User: The target is a tetratricopeptide repeat protein from Fusobacterium, possibly just one domain of it, and the binder is a nanobody.

Target: MENYSLAANYEKTGDYENAAKYYHKVITEENRRDTWIYKKAGAAFKKTRRYAEALDCYKKAKEFNGKSSSKEIDAEIAWLERKIK

Starting nanobody: QVQLQESGGGLVQAGGSLRLSCAASGNTFRIFARGWYRQAPGKEREFVASILSGGTTLYADSVKGRFTISRDNAKNTVYLQMNSLKPEDTAVYYCAVGLNFGPKREEDYKYWGQGTQVTVSS

Here is the predicted structure of the unmutated complex.
Amino acid sequence: MENYSLAANYEKTGDYENAAKYYHKVITEENRRDTWIYKKAGAAFKKTRRYAEALDCYKKAKEFNGKSSSKEIDAEIAWLERKIK
Amino acid sequence: QVQLQESGGGLVQAGGSLRLSCAASGNTFRIFARGWYRQAPGKEREFVASILSGGTTLYADSVKGRFTISRDNAKNTVYLQMNSLKPEDTAVYYCAVGLNFGPKREEDYKYWGQGTQVTVSS
Repeated sequence: MENYSLAANYEKTGDYENAAKYYHKVITEENRRDTWIYKKAGAAFKKTRRYAEALDCYKKAKEFNGKSSSKEIDAEIAWLERKIK
Repeated sequence: QVQLQESGGGLVQAGGSLRLSCAASGNTFRIFARGWYRQAPGKEREFVASILSGGTTLYADSVKGRFTISRDNAKNTVYLQMNSLKPEDTAVYYCAVGLNFGPKREEDYKYWGQGTQVTVSS
């Protein structure tokens, strides 16, 4: 999709603010909701110090996730919760 | 389009409590953030609290520990429980929803309610 391709290109070039914006549009405008896209959006939000948005994305990623990914996602959630306290 | 209907404002004594409600209708599945802002006379509108689609909550420092934001997704309604109210909390409180972006930047909130007055007397 156009939004995913834009986000991926922005991420590749280090424009994490636009990467986060367009990854988030994949979720909200194109209604794609899975572990992968939430992790991508979360990571991009984290890079821009938008920790509440990142945390929310990782919580959503956890909802869609299976057992093998939960240690990484749990660690990100814990780290982000400490940052916004 | 998203429409917002606020309720719950009023006059209360310092130390008292109020609960604000904001029901959303229309195309609500795209809502990322639901939040509350307030504006006292002669001041800029300021962030109070928000709740994100994954349940993450944020609060302005001035209300942490006293205010609680919550939601009922089945009713598309967000609530602001305001405890230990102070005269400094006196303001018009606005419900707002954001579709795509961050929860604390006012420009990211696209739809706004009309506001409800909260007055805290000493």

Where does it sit?

Reply: It sits on a mostly helical, charge-rich surface. Numbering sequentially along each chain, not by an antibody scheme, CDR1 lies near the target's His24, Asn31 and Arg33, CDR2 near Ala52 and Asp56, and CDR3 near Lys21 and Glu53. All structures and binding effects here are predicted from modelled interfaces, not measured.

User: What do F32Y and N100G do?

Reply: This design scores above the start and becomes the running best. In CDR1, Tyr32 keeps Phe32's contact with the target's His24 but loses Glu53. In CDR3, position 100 only grazes His24 either way, yet neighbouring Phe101 gains contact with the target's Glu17 and Ala20, plus a backbone hydrogen bond to Arg50. Glycine's flexibility may let the loop settle, though neither edit is tested alone.

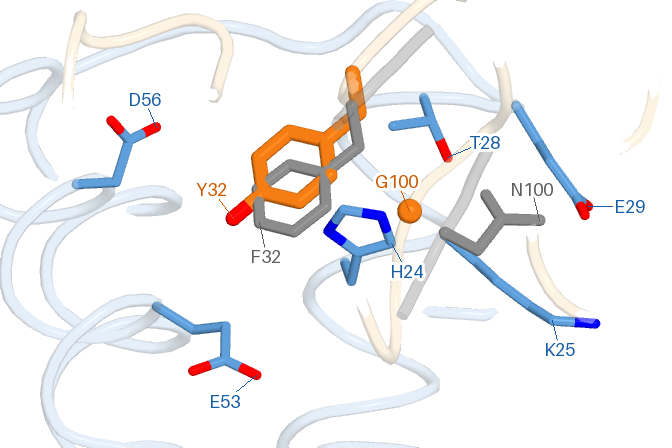
F32Y and N100G near the target's His24, Thr28 and Glu53, with old side chains gray, new ones orange and target residues blue. The close-ups each come from a single predicted structure, whose polar contacts are dashed; a bond that most other predictions lack is treated as absent in the text.

User: What about adding Y32E and S53T?

Reply: The pair outperforms the running best by a wide margin in silico and is carried forward. The binder's Glu32 leaves His24 for Thr28 and forms a salt bridge with the target's Arg33. In CDR2, Thr53 keeps serine's backbone hydrogen bond to Asp56, while Phe101 loses Glu17. The new charge pair is the likeliest source of the gain.

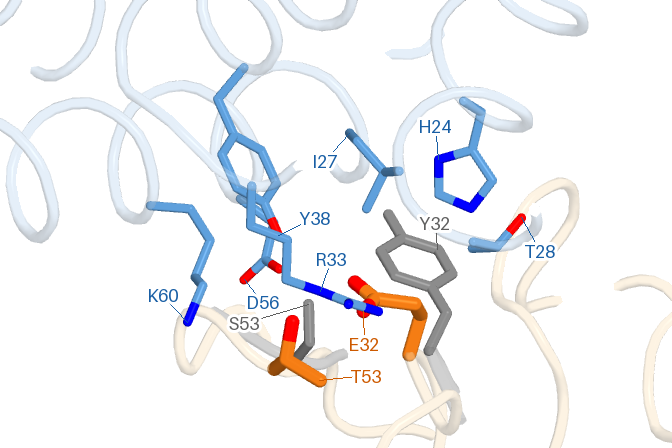
Y32E and S53T with the target's Thr28, Arg33, Asp56 and Lys60.

User: How do T53D and L58G fare?

Reply: They score far below the running best. The binder's Asp53 gains a salt bridge with Lys60 but gives up the backbone bond to Asp56, whose like charge may repel it. Gly58 loses leucine's contact with the target's Ala52. In CDR3, Phe101 picks up Glu53 but loses Lys21 and its bond to Arg50, and Leu99 loses a backbone bond to His24. A new salt bridge is no guarantee of a gain.

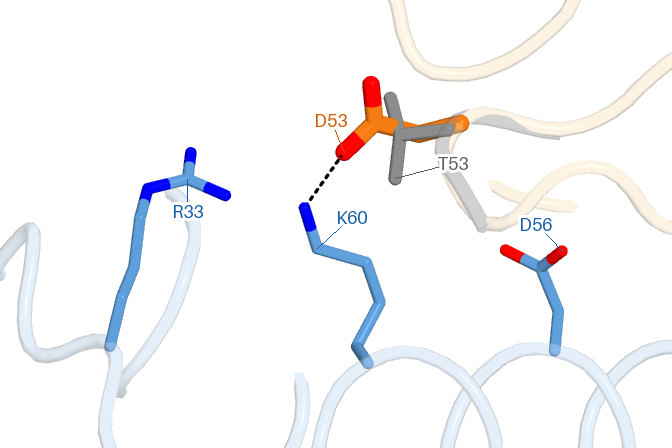
T53D with the target's Arg33, Asp56 and Lys60.

User: And G54I with G102A?

Reply: That design is far inferior by the score, and its placement on the target is uncertain. In the running best, Gly54 bonds to the target's Asp56 through its backbone, while Gly102 in CDR3 skims Arg50 and Glu53. A branched isoleucine may crowd the CDR2 turn, but the edits cannot be separated.

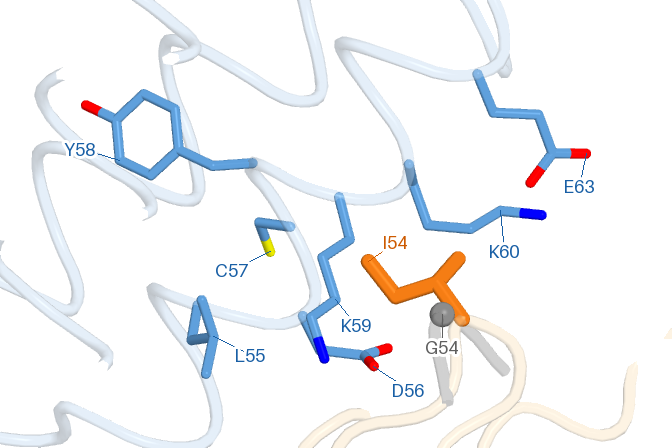
G54I laid onto the earlier design's pose, near the target's Asp56, Lys59 and Lys60.

User: What happens with L52W and T56R?

Reply: They are predicted to diminish binding sharply, and no reliable complex emerges. The binder's Leu52 normally rests against the target's Asp56. Its Thr56 touches Ala52, Leu55 and Asp56, and hydrogen-bonds to that aspartate through both backbone and side chain. Much larger residues probably cannot reproduce this close fit, even with arginine's complementary charge.

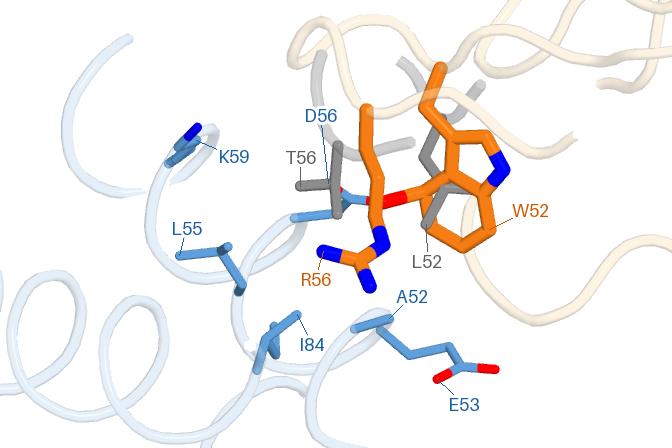
L52W and T56R near the target's Ala52, Leu55 and Asp56.

User: How about G55P and G102S?

Reply: This design scores about level with the running best, which stays in place. In CDR2, Pro55 has no amide hydrogen to donate, and glycine's backbone bond to the target's Asp56 gives way to one with Lys59. Ser102 turns a glancing contact into a hydrogen bond with the target's Arg50. Gains and losses may cancel.

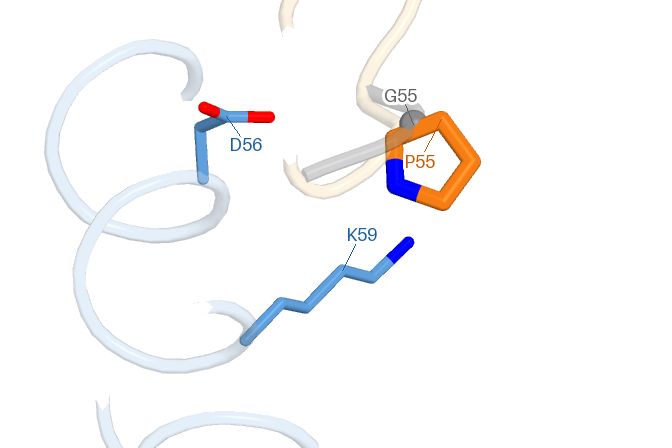
G55P beside the target's Asp56 and Lys59.

User: What do G54S and F101W give?

Reply: They underperform heavily in silico, leaving no dependable pose. Both alter closely engaged positions: the binder's Gly54 bonds to Asp56, and Phe101 nestles among the target's Lys21, His24, Phe45 and Arg50. Serine may strain a turn suited to glycine, or tryptophan may shift CDR3.

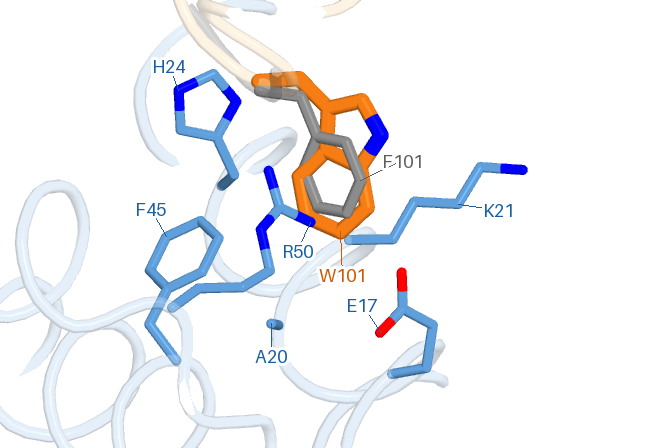
F101W among the target's Ala20, Lys21, His24, Phe45 and Arg50.

User: And T56N by itself?

Reply: It scores far below the running best, with no trustworthy placement. Asparagine is polar too, but lacks threonine's methyl group and holds its bonding atoms farther out. The binder's Thr56 apparently has the right shape to bond with the target's Asp56 while touching Ala52 and Leu55.

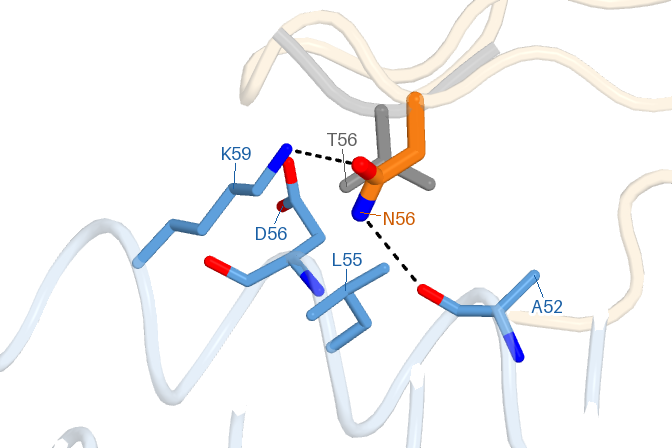
T56N near the target's Ala52, Leu55, Asp56 and Lys59.

User: What about F29I with L52S?

Reply: By the score this is far inferior, and the docking is unresolved. In the running best, Phe29 of CDR1 lies against the target's Asn31 and bonds through its backbone to Arg33, while Leu52 covers Asp56. Both edits remove nonpolar surface, so either could be responsible.

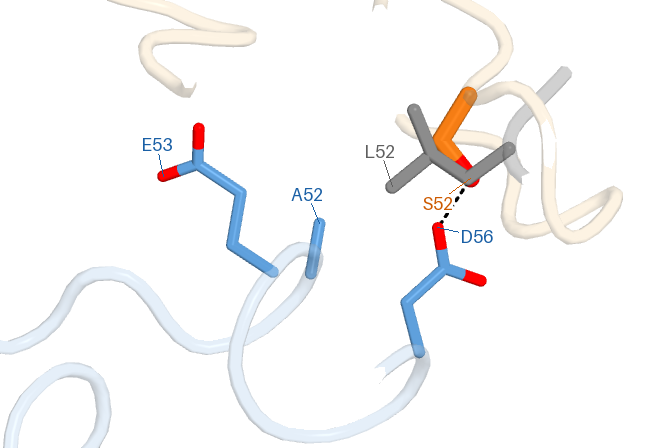
L52S near the target's Ala52, Glu53 and Asp56.

User: How do F29L and L58V compare?

Reply: They score below the running best. The binder's Leu29 loses the Asn31 contact and the backbone bond, only brushing Arg33, and Val58 scarcely reaches the target's Ala52. Leu99 also loses its bond to His24, and Phe101 its packing against Arg50. Staying hydrophobic seems insufficient when the side chains shrink.

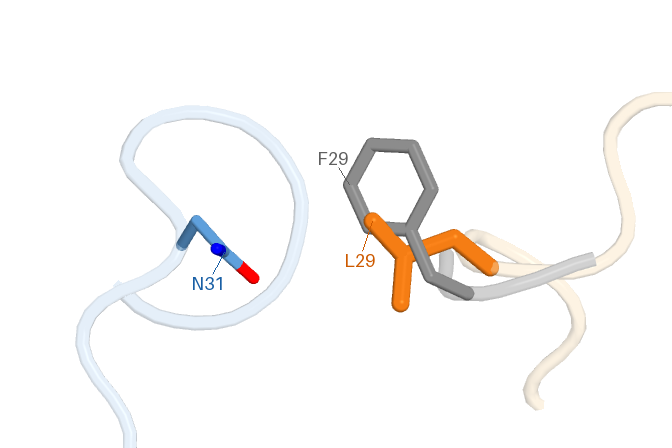
F29L beside the target's Asn31.

User: What does L58R do?

Reply: It is predicted to diminish binding greatly, and the nanobody has no well-defined position. The binder's Leu58 offers a nonpolar surface to the methyl group of the target's Ala52. A long, charged arginine is probably a poor partner for that spot.

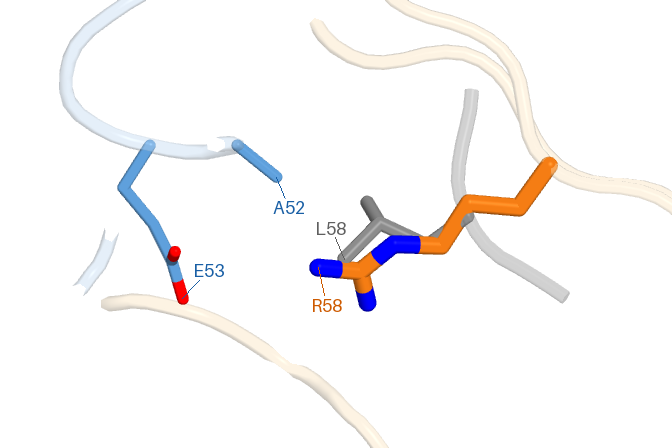
L58R near the target's Ala52 and Glu53.

User: And L52D?

Reply: In silico it underperforms severely, with no credible complex. The edit replaces a leucine lying against the target's Asp56 with a negative charge, close to Glu53 as well. Lost packing and repulsion are both plausible causes.

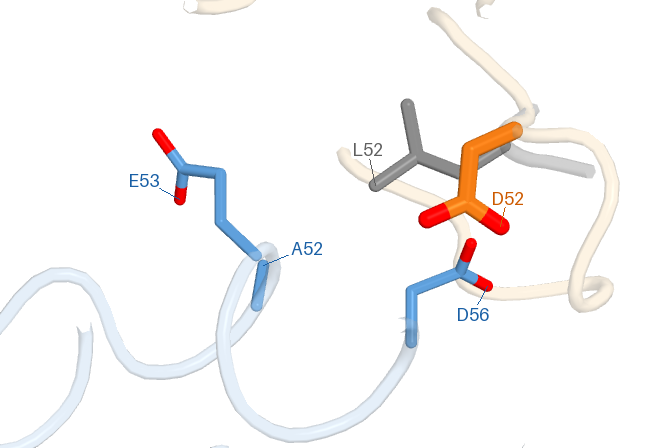
L52D laid onto the earlier design's pose, near the target's Ala52, Glu53 and Asp56.

User: What comes of F29G and E32F?

Reply: The design scores far below the running best. The binder's Gly29 keeps the backbone bond to Arg33 but has no ring to lay against Asn31. Phe32 returns to the target's His24, giving up Thr28 and the Arg33 salt bridge, and Leu99 loses its bond to His24. Both CDR1 edits remove contacts, so both may contribute.

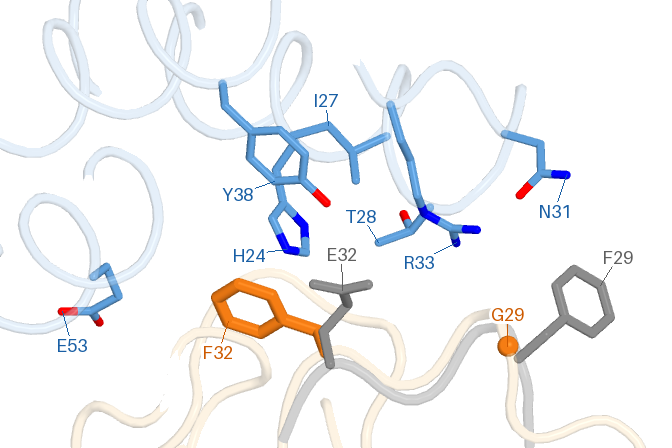
F29G and E32F near the target's His24, Thr28, Asn31 and Arg33.

User: What about T53S?

Reply: It is predicted to boost binding and becomes the running best. The restored Ser53 keeps the backbone bond to the target's Asp56 and now touches Lys60, although Glu32 loses Thr28. The smaller side chain may fit more easily. This also isolates Y32E: the large gain it shared with S53T evidently comes from the glutamate.

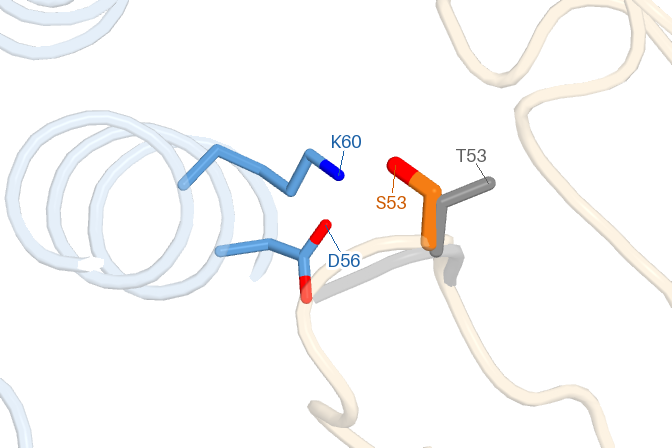
T53S beside the target's Asp56 and Lys60.

User: How do G54E and T56W do?

Reply: They are far inferior by the score, and the pose cannot be trusted. The binder's Glu54 would bring a negative charge near the target's Asp56, while Trp56 removes threonine's hydroxyl and adds considerable bulk. Either could disrupt CDR2's hydrogen bonds to that aspartate.

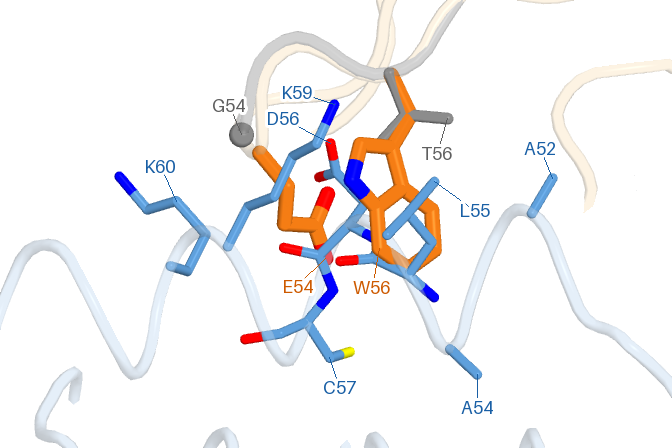
G54E and T56W laid onto the earlier design's pose, near the target's Ala52, Asp56, Lys59 and Lys60.

User: And F101W with P103Y?

Reply: Together they score far below the running best. Trp101 touches the same target residues as phenylalanine, Ala20, Lys21, His24, Phe45 and Arg50, but loses the backbone bonds to His24 and Arg50. Tyr103 adds Ala52 to proline's Glu53 contact. Elsewhere, the backbone bonds of the binder's Phe29 and Leu99 disappear, as does Thr56's contact with Ala52. The larger rings may hold the loops slightly out of position.

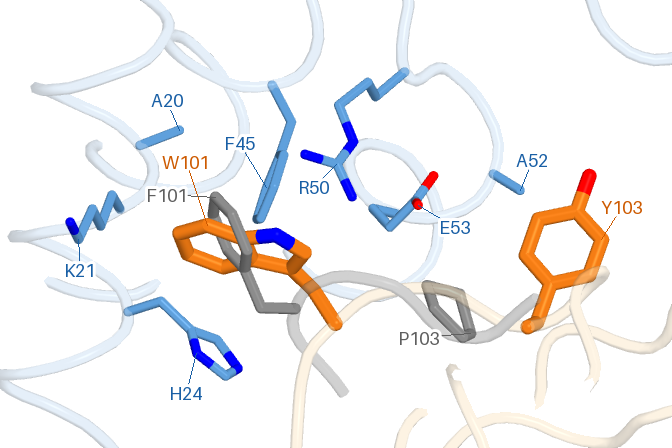
F101W and P103Y near the target's His24, Phe45, Arg50, Ala52 and Glu53.

User: Which design is best overall?

Reply: It is the one produced by T53S, which scores far above the start and has a confidently predicted interface. Its net edits are F32E and N100G.

Final nanobody: QVQLQESGGGLVQAGGSLRLSCAASGNTFRIEARGWYRQAPGKEREFVASILSGGTTLYADSVKGRFTISRDNAKNTVYLQMNSLKPEDTAVYYCAVGLGFGPKREEDYKYWGQGTQVTVSS

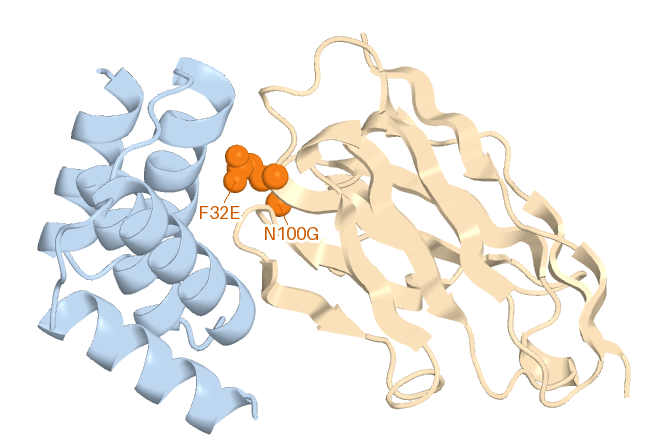
The whole final complex, with the target pale blue, the binder pale orange and side chains that differ from the start as orange spheres.

User: What does this target want from a binder?

Reply: In CDR1, the predictions favor glutamate at position 32 to pair with the target's Arg33, and Phe29 against Asn31. In CDR2, they favor a compact loop bonding to the target's Asp56 through Ser53, Gly54, Gly55 and especially Thr56, flanked by leucines at 52 and 58. In CDR3, they favor Phe101 among the target's Ala20, Lys21, His24, Phe45 and Arg50, with Gly100 and Pro103 nearby and backbone bonds to His24 and Arg50 intact. Binder positions 55 and 102 tolerate proline and serine together.

The predictions disfavor replacing Thr56, putting acidic or bulky residues near the target's Asp56, and giving position 58 a positive charge. Shrinking Phe29 or Leu58, replacing Gly54 and enlarging Phe101 also look unfavorable, though that evidence comes only from paired edits.